# Antibody variants against a DUF3846 domain-containing protein

A strand glutamate marks this site on the DUF3846 domain-containing protein, accepting hydrogen bonds and a salt bridge from CDR-H3 of an antibody Fv. Nearby, CDR-H1 and CDR-H2 meet a loop tyrosine, and the light chain covers the leucines of a short helix.

Target sequence: MKLYEVGCIVKDVQPKNGEKISLEEAQALVDGYVELVHLNDDNILLCDEEGLLKHKPINTLATIQARGLGWKGSYLVGSVLFLKDKEF

Starting design: VH: EVQLVQSGAEVKKPGASVKVSCKASGYSVTLQATHWVRQAPGQGLEWIGGIEARNGRTYYRRKFQGRVTMTADTSTSTVYMELSSLRSEDTAVYYCARLVVSIYGSPGRESYWGQGTLVTVSS VL: DVQVTQSPSSLSASVGDRVTITCRSSQSLDDPDDLFLISWYLHKPGKAPQLLIYDISIRASGVPDRFSGSGSGTDFTLTISSLQPEDFATYYCLQVTPGTLTFGQGTKVEIK

This is the structural model for those sequences.
Amino acid sequence: MKLYEVGCIVKDVQPKNGEKISLEEAQALVDGYVELVHLNDDNILLCDEEGLLKHKPINTLATIQARGLGWKGSYLVGSVLFLKDKEF
Amino acid sequence: EVQLVQSGAEVKKPGASVKVSCKASGYSVTLQATHWVRQAPGQGLEWIGGIEARNGRTYYRRKFQGRVTMTADTSTSTVYMELSSLRSEDTAVYYCARLVVSIYGSPGRESYWGQGTLVTVSS
Amino acid sequence: DVQVTQSPSSLSASVGDRVTITCRSSQSLDDPDDLFLISWYLHKPGKAPQLLIYDISIRASGVPDRFSGSGSGTDFTLTISSLQPEDFATYYCLQVTPGTLTFGQGTKVEIK
């Protein structure tokens, strides 16, 4: 699974226990309460559901990636975790 | 079923403080932020602020900065809003709520509101 | 300060009427530096507010098709295509911006 950070930073991340990331791990990575957004082909992303209210910056690279995977929204903000639905 | 249950009505004198509680059931306060909204008699809705119980981070509307304190007790799934230096214009029904503030276009969202707490400030 | 202005402040209508309520933001979605969203709430006396529309045009869970939201730039609308008896209430828009949530002043929809 890949963590997209603001500033065009992409990191490979692994769950601590097995193949599934816990809610606590996901919240730490996105630094907020997690919103799950469905993408194409069992891809999902996790992001901060209140990222706009917190003034998190637009994540341009994550936005481009999500649109390439079929997302129809405007912008993603803050750190974004991309994974398969079975991994969460 | 998500429910937000608030403490009962309060009557206060000017200059006092009030602390309203909001207990969540069906969901933990550590899963979503809690917001506070009030409605004074004959007036519209007014956002006061919000709290992320998981880390204690708060967001206060500027008008209330310095008079409002929001706290959480994650062990009881309860959030609190304390308003100090009360004035007669603080007479209102106070709601806690889980609001939809996301920009990501996810379908099937809804808000959840407490039943409201009447706070009356009078001499 | 972000400002959100609703119009009208009140209106009278009959069951079956088409009702349109407007919310105007002091910020514009045409500006790429001004990211925000608009939501719509229904509020009846003695009840908690109820979410109708979020993210400009998305109906909340359980909200009937007669409610729709639209808008761009500074102007946003809530439309009730055929008013029902349970729709007589006060309606609020909510603007979500970085750092703040701002309600409009409300629009009371009354029976004619």
């Amino acid at each position: 699974m890949k963590l997209y950070e603001v500033g065009c930073i992409v990191k490979d991340v692994q769950p601590k226990n097995g193949e599934k990331i816990s809610l606590e791990e996901a919240q730490a990575l996105v630094d907020g309460y997690v919103e799950l957004v469905h993408l194409n082909d069992d891809n999902i992303l996790l992001c901060d559901e209140e990222g706009l209210l917190k003034h998190k910056p637009i994540n341009t690279l994550a936005t481009i990636q999500a649109r390439g995977l079929g997302w129809k929204g405007s912008y993603l903000v803050g750190s974004v975790l991309f994974l398969k639905d079975k991994e969460f | 079923e998500v429910q937000l249950v608030q403490s009962g009505a309060e009557v206060k004198k000017p200059g006092a403080s009030v602390k309203v509680s909001c207990k969540a059931s069906g969901y933990s306060v550590t899963l979503q932020a809690t917001h506070w909204v009030r409605q004074a008699p004959g007036q519209g809705l007014e956002w006061i602020g919000g709290i992320e119980a998981r880390n204690g981070r708060t967001y206060y509307r500027r008008k209330f900065q310095g008079r409002v304190t929001m706290t959480a007790d994650t062990s009881t799934s309860t959030v609190y809003m304390e308003l100090s230096s009360l004035r007669s214009e603080d007479t209102a029904v106070y709601y806690c709520a889980r609001l939809v503030v996301s920009i990501y276009g996810s379908p099937g969202r809804e808000s959840y509101w407490g039943q409201g707490t009447l706070v009356t400030v009078s001499s | 300060d972000v400002q959100v202005t609703q119009s009208p402040s009140s209106l009278s209508a009959s069951v079956g009427d088409r009702v349109t309520i407007t919310c105007r933001s002091s910020q514009s979605l045409d500006d790429p530096d001004d990211l925000f969203l608009i939501s719509w709430y229904l509020h009846k006396p003695g009840k908690a507010p109820q979410l109708l529309i979020y993210d400009i045009s998305i109906r909340a869970s359980g909200v009937p098709d007669r409610f729709s939201g639209s808008g761009s730039g500074t102007d946003f609308t809530l439309t009730i295509s055929s008013l029902q008896p349970e729709d007589f209430a006060t309606y609020y828009c909510l603007q979500v911006t970085p750092g703040t949530l701002t309600f409009g002043q409300g629009t009371k929809v009354e029976i004619k």

All structures and outcomes here are computed by structure prediction, not measured. Numbering is sequential along each chain shown. Each variant is made from, and compared with, the working design, meaning the best one so far.

## CDR-H2, CDR-H3 and the loops beside them

The first variant is heavy-chain R54G + light-chain L101Y. R54 lies against target G32 and Y33 and hydrogen-bonds to the Q27 backbone, while L101 rests on target L53. Predicted binding is greatly reduced, and no reliable pose emerges. Losing the arginine side chain or crowding in a tyrosine could each be responsible.

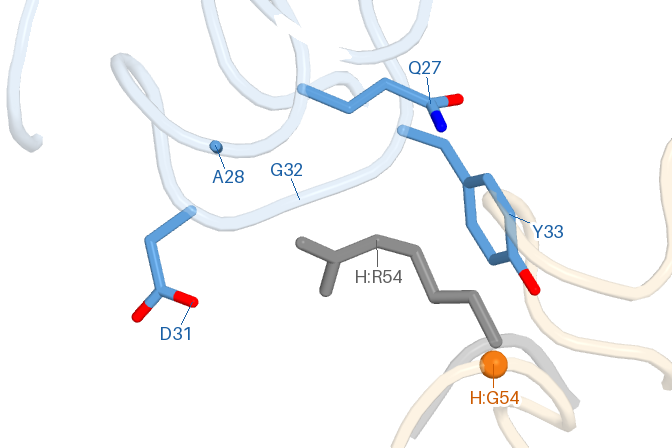
Heavy-chain R54G laid onto the earlier pose near target Q27, G32 and Y33, with the old side chain gray, the new orange and target residues blue. Dashes in these pictures mark polar contacts in a single prediction; some don't hold up in repeat predictions, and the text doesn't count them.

In heavy-chain S106T + light-chain T97S, the original serine hydrogen-bonds to target E35, and the original threonine only grazes target L52 and L53. This variant is predicted to bind better and becomes the working design. T106 keeps the bond and also packs against E35, while S97 remains peripheral. The added methyl group is a plausible cause, though neither mutation is tested alone.

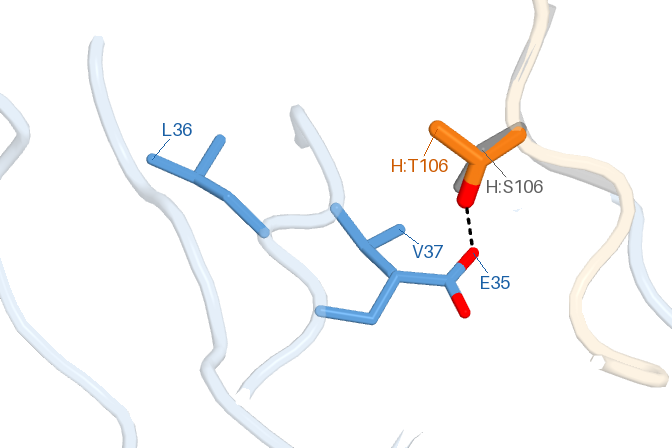
Heavy-chain S106T beside target E35, L36 and V37.

Heavy-chain H35R + R57Y replaces a histidine hydrogen-bonded to target E50 and an arginine that pairs with target D31 but sits near the like-charged K54. The pair is predicted to impair binding. R35 forms salt bridges with target E49 and E50, and Y57 leans on K54, but CDR-H3 loses packing on target D48 and V77. The longer side chain at 35 may disturb that loop.

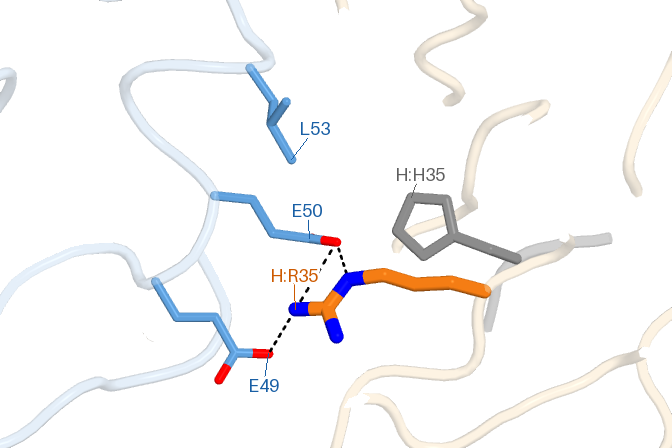
Heavy-chain H35R with target E49, E50 and L53.

Next comes heavy-chain R54S + R109Y. In the working design, R54 pairs with target D31 and covers G32 and Y33, while R109 forms salt bridges with target E35 and E49. Predicted binding falls sharply. S54 has no stable contact, and Y109 touches both glutamates and hydrogen-bonds to E49. Lost packing at 54 and lost charge against an acidic surface may both contribute.

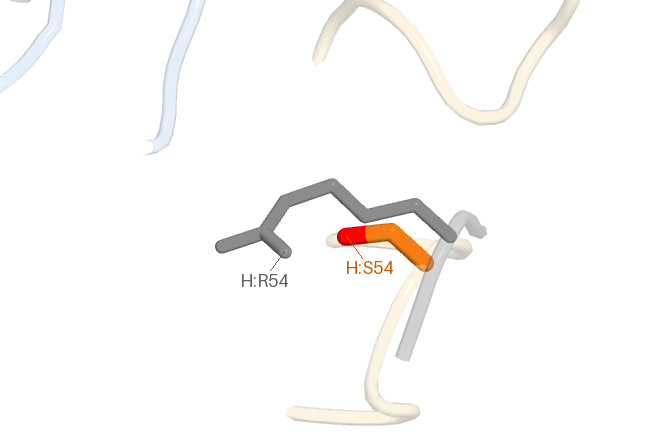
Heavy-chain R54S, with the old binder laid onto the new pose and no target residue near enough to draw.

Heavy-chain V29F + S102G alters a valine whose backbone bonds to target Y33 and a serine hydrogen-bonded to target E35. The variant is predicted to bind much worse. F29 finds no lasting contact, G102 hardly reaches E35, and CDR-H1 contacts rearrange around Y33. Either that rearrangement or the missing hydroxyl could account for the loss.

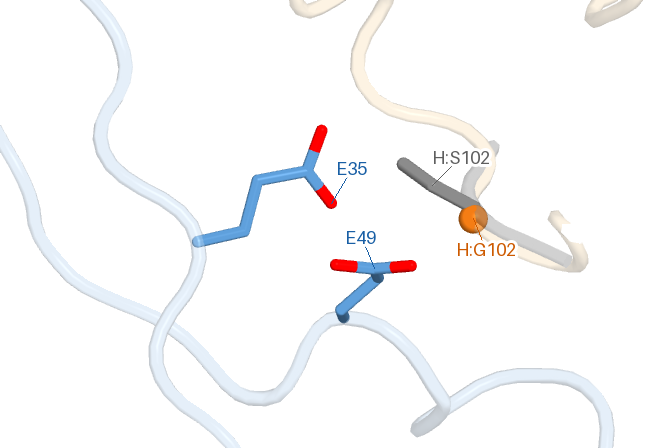
Heavy-chain S102G near target E35 and E49.

Heavy-chain V101R + Y104M lies wholly within CDR-H3. V101 contacts target E50, while Y104 nestles among target E35, C47, D48, W71, L76 and V77 and hydrogen-bonds to the D48 backbone. Predicted binding is severely reduced, and the complex cannot be placed with confidence. Methionine probably cannot replace the tyrosine's ring and hydroxyl, although the bulky arginine may also interfere.

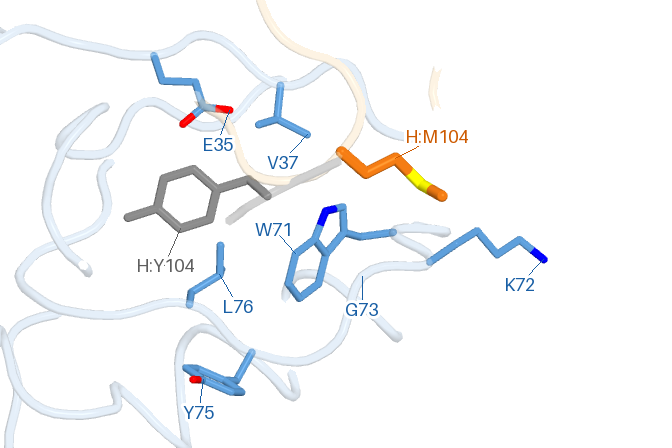
Heavy-chain Y104M among target E35, V37, W71 and L76.

Heavy-chain R109K + light-chain L101I changes the arginine bridging target E35 and E49 and the leucine on target L53. Predicted binding is improved, and both mutations are carried forward. K109 retains only the E35 salt bridge, and I101 stays on L53. Elsewhere, heavy-chain S102 gains packing on E49, and light-chain L35 and V96 on target L52 and L53, respectively. The pair may let neighboring residues settle closer.

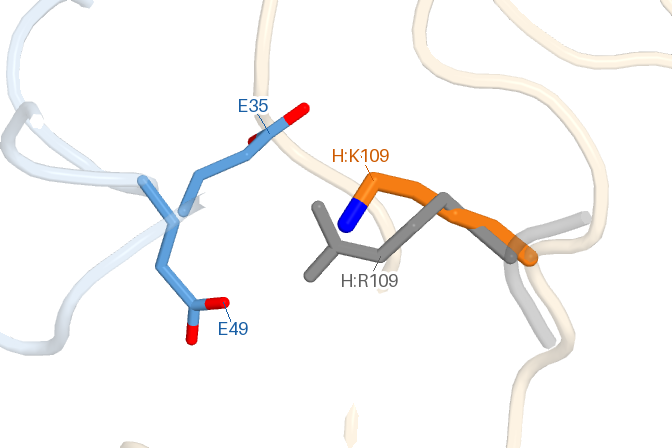
Heavy-chain R109K with target E35 and E49.

## CDR-H1 and CDR-H2 around target Y33 and K54

In heavy-chain L31K + E52Y, the leucine only brushes target L23 and Y33. The glutamate packs against Y33 and forms a salt bridge with target K54, though it lies near the target's acidic D48 and E50. This variant is predicted to bind worse. Y52 contacts Y33 and K54 and hydrogen-bonds to E50, while K31 stays marginal. The salt bridge may be worth more than the contacts replacing it.

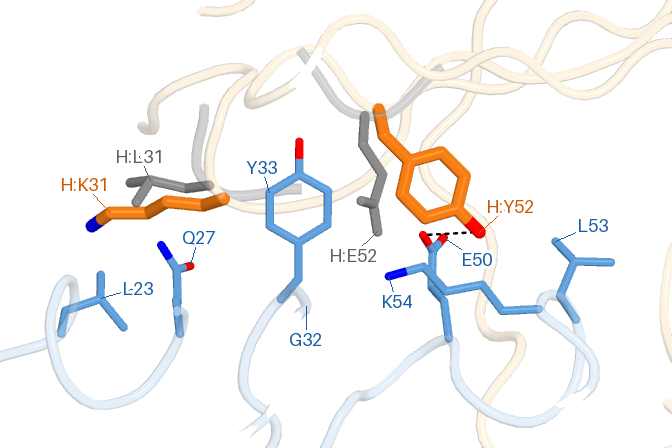
Heavy-chain L31K + E52Y near target L23, Y33, E50 and K54.

Heavy-chain Q32H modifies a residue in faint contact with target Y33 and E49. Predicted binding is essentially unchanged, so the glutamine stays. The histidine gains a hydrogen bond to E49, which may merely replace one with water.

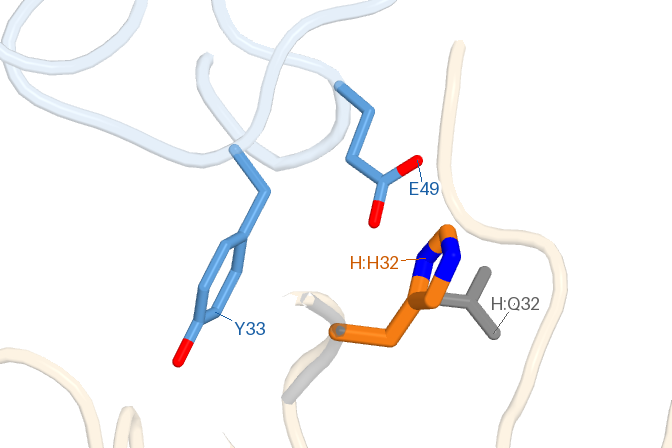
Heavy-chain Q32H beside target Y33 and E49.

Heavy-chain R57E reverses a positive charge close to target K54. It makes little difference to predicted binding and is not kept. The like-charge pairing disappears, but the glutamate scarcely reaches K54, suggesting that charge matters little here.

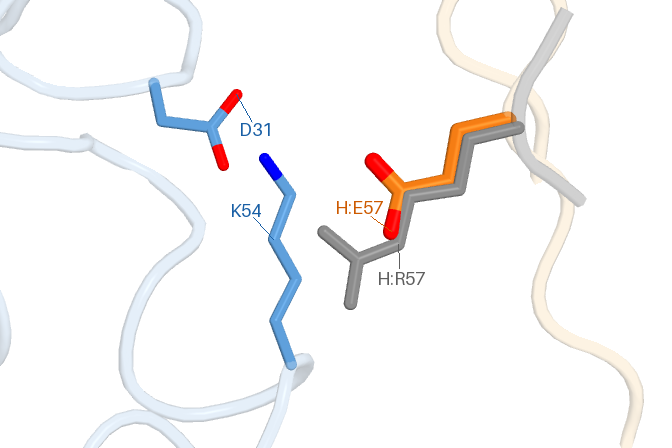
Heavy-chain R57E with target D31 and K54.

## The light-chain face and the heavy-chain polar contacts

Light-chain P98F replaces a CDR-L3 proline resting on target L52 and H55. Predicted binding is reduced. Phenylalanine touches the same residues, while heavy-chain Y104 loses its packing on target V77. The local contacts do not explain the result; proline may help shape the loop.

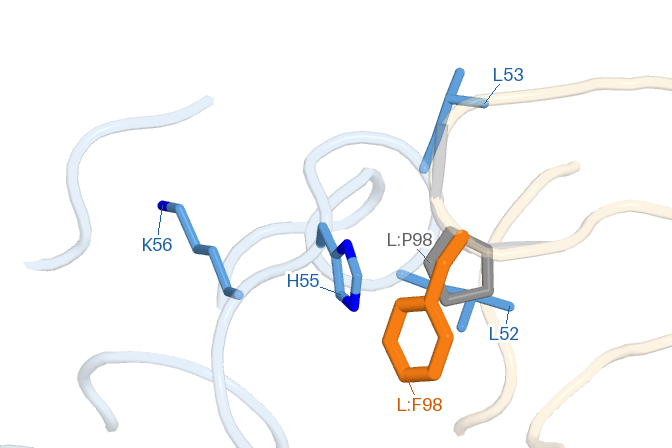
Light-chain P98F against target L52, L53 and H55.

Heavy-chain S102R exchanges the serine that bonds to target E35 and packs against E49. The mutation is predicted to impair binding severely. Despite its complementary charge, arginine only skims those glutamates, and heavy-chain Y104 loses its hydrogen bonds to target D48 and W71. A long side chain here probably displaces CDR-H3.

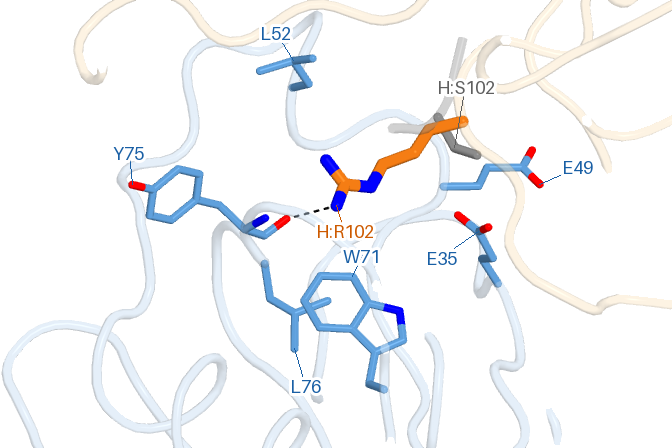
Heavy-chain S102R with target E35, E49 and W71.

Heavy-chain R54Y removes the arginine that pairs with target D31 and lies over G32 and Y33. The variant is predicted to bind about equally well, and the working design stands. Tyrosine preserves the packing and hydrogen-bonds to the G32 backbone. Set beside the glycine and serine variants, this suggests that covering the loop matters more than carrying a charge.

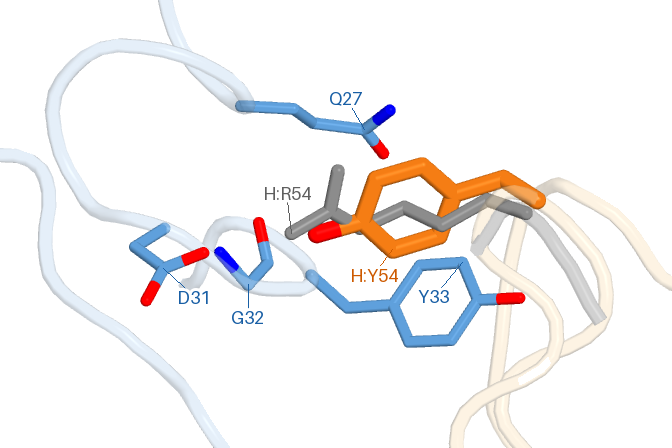
Heavy-chain R54Y near target Q27, D31, G32 and Y33.

Heavy-chain H35F + light-chain L35R replaces the histidine bonded to target E50 and the leucine touching target L52, I58 and Y75. Predicted binding holds roughly level, and neither mutation is adopted. The phenylalanine meets target L53, while the arginine keeps I58 and bonds to the target K56 backbone. These gains may offset the lost E50 bond and diminished light-chain packing.

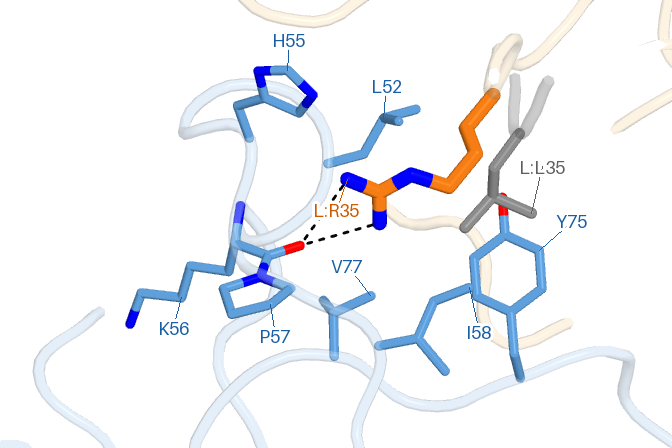
Light-chain L35R among target L52, K56, I58 and Y75.

Light-chain L35W enlarges that same leucine on target L52, I58 and Y75. This variant is predicted to bind worse. Tryptophan leaves I58 and reaches target S74 and V77, while heavy-chain Y104 loses V77 and heavy-chain S102 loses target E49. The rigid ring may compete with CDR-H3 for space in a way that flexible arginine does not.

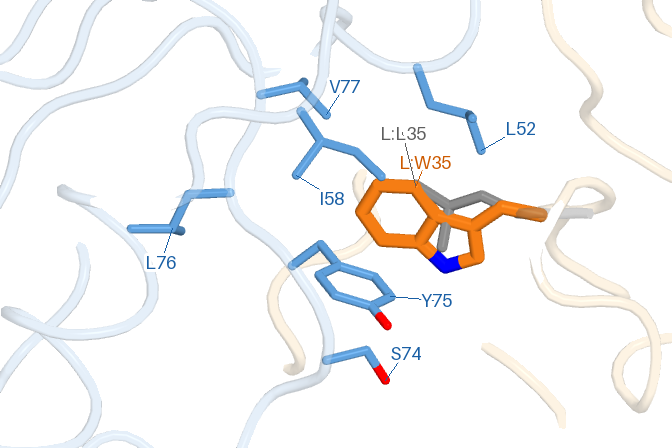
Light-chain L35W with target L52, I58, S74, Y75 and V77.

Heavy-chain S102H again replaces the serine contacting target E35 and E49. Predicted binding drops steeply. Histidine packs against both but lacks the E35 hydrogen bond, and heavy-chain I103 and Y104 lose packing on target L52 and V77, respectively. With the glycine and arginine variants, this points to a need for both small size and a hydroxyl.

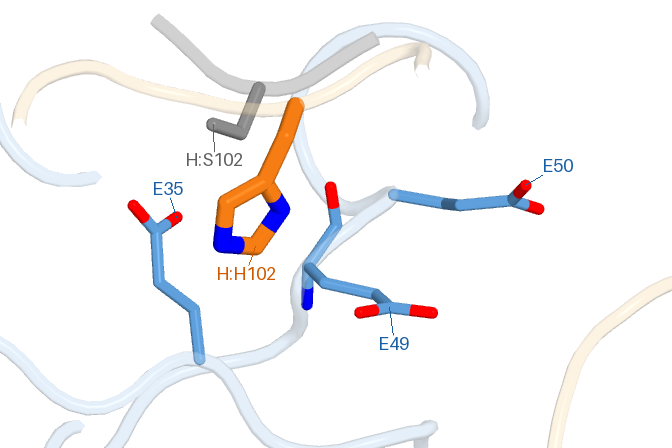
Heavy-chain S102H beside target E35, E49 and E50.

Light-chain L37T changes a CDR-L1 leucine in glancing contact with target L52. The mutation is predicted to improve binding and joins the working design. Threonine is just as peripheral, but light-chain V96 gains packing on L52, heavy-chain K109 packs against target E35, and heavy-chain R54 bonds to the target Q27 backbone. The benefit is presumably indirect, since the threonine's own contacts do not explain it.

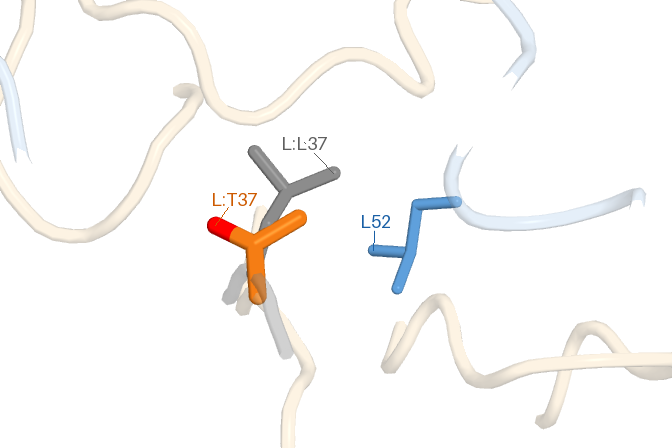
Light-chain L37T near target L52.

## The whole interface

The best design carries heavy-chain S106T + R109K and light-chain L37T + T97S + L101I. It is predicted to bind far better than the starting design, with a confidently modelled interface.

Final design: VH: EVQLVQSGAEVKKPGASVKVSCKASGYSVTLQATHWVRQAPGQGLEWIGGIEARNGRTYYRRKFQGRVTMTADTSTSTVYMELSSLRSEDTAVYYCARLVVSIYGTPGKESYWGQGTLVTVSS VL: DVQVTQSPSSLSASVGDRVTITCRSSQSLDDPDDLFTISWYLHKPGKAPQLLIYDISIRASGVPDRFSGSGSGTDFTLTISSLQPEDFATYYCLQVSPGTITFGQGTKVEIK

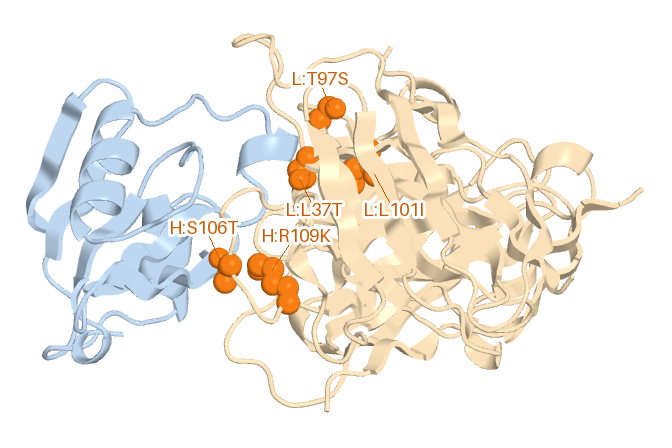
The final complex, with the target pale blue, the binder pale orange and side chains that differ from the start as orange spheres.

The predictions favor a CDR-H3 fitted closely around target E35: serine at heavy-chain 102, a small hydroxyl-bearing residue at 106 and a positive side chain at 109, with tyrosine at 104 reaching target C47, D48, L76 and V77. In CDR-H2, they favor arginine or tyrosine at heavy-chain 54 over target G32 and Y33, and probably glutamate at 52 opposite target K54. Around target L52 and L53, they favor modest light-chain side chains: leucine at 35, threonine at 37, proline at 98 and an aliphatic residue at 101. The preferences at heavy-chain 52, 104, 106 and 109 and light-chain 101 rest on paired mutations and are less certain.

The models disfavor replacing heavy-chain S102, shrinking heavy-chain 54, or placing large aromatic rings at light-chain 35 or 98. Although the site is acidic, added positive charge is no dependable route to better predicted binding; the favored changes are those that leave CDR-H3 seated.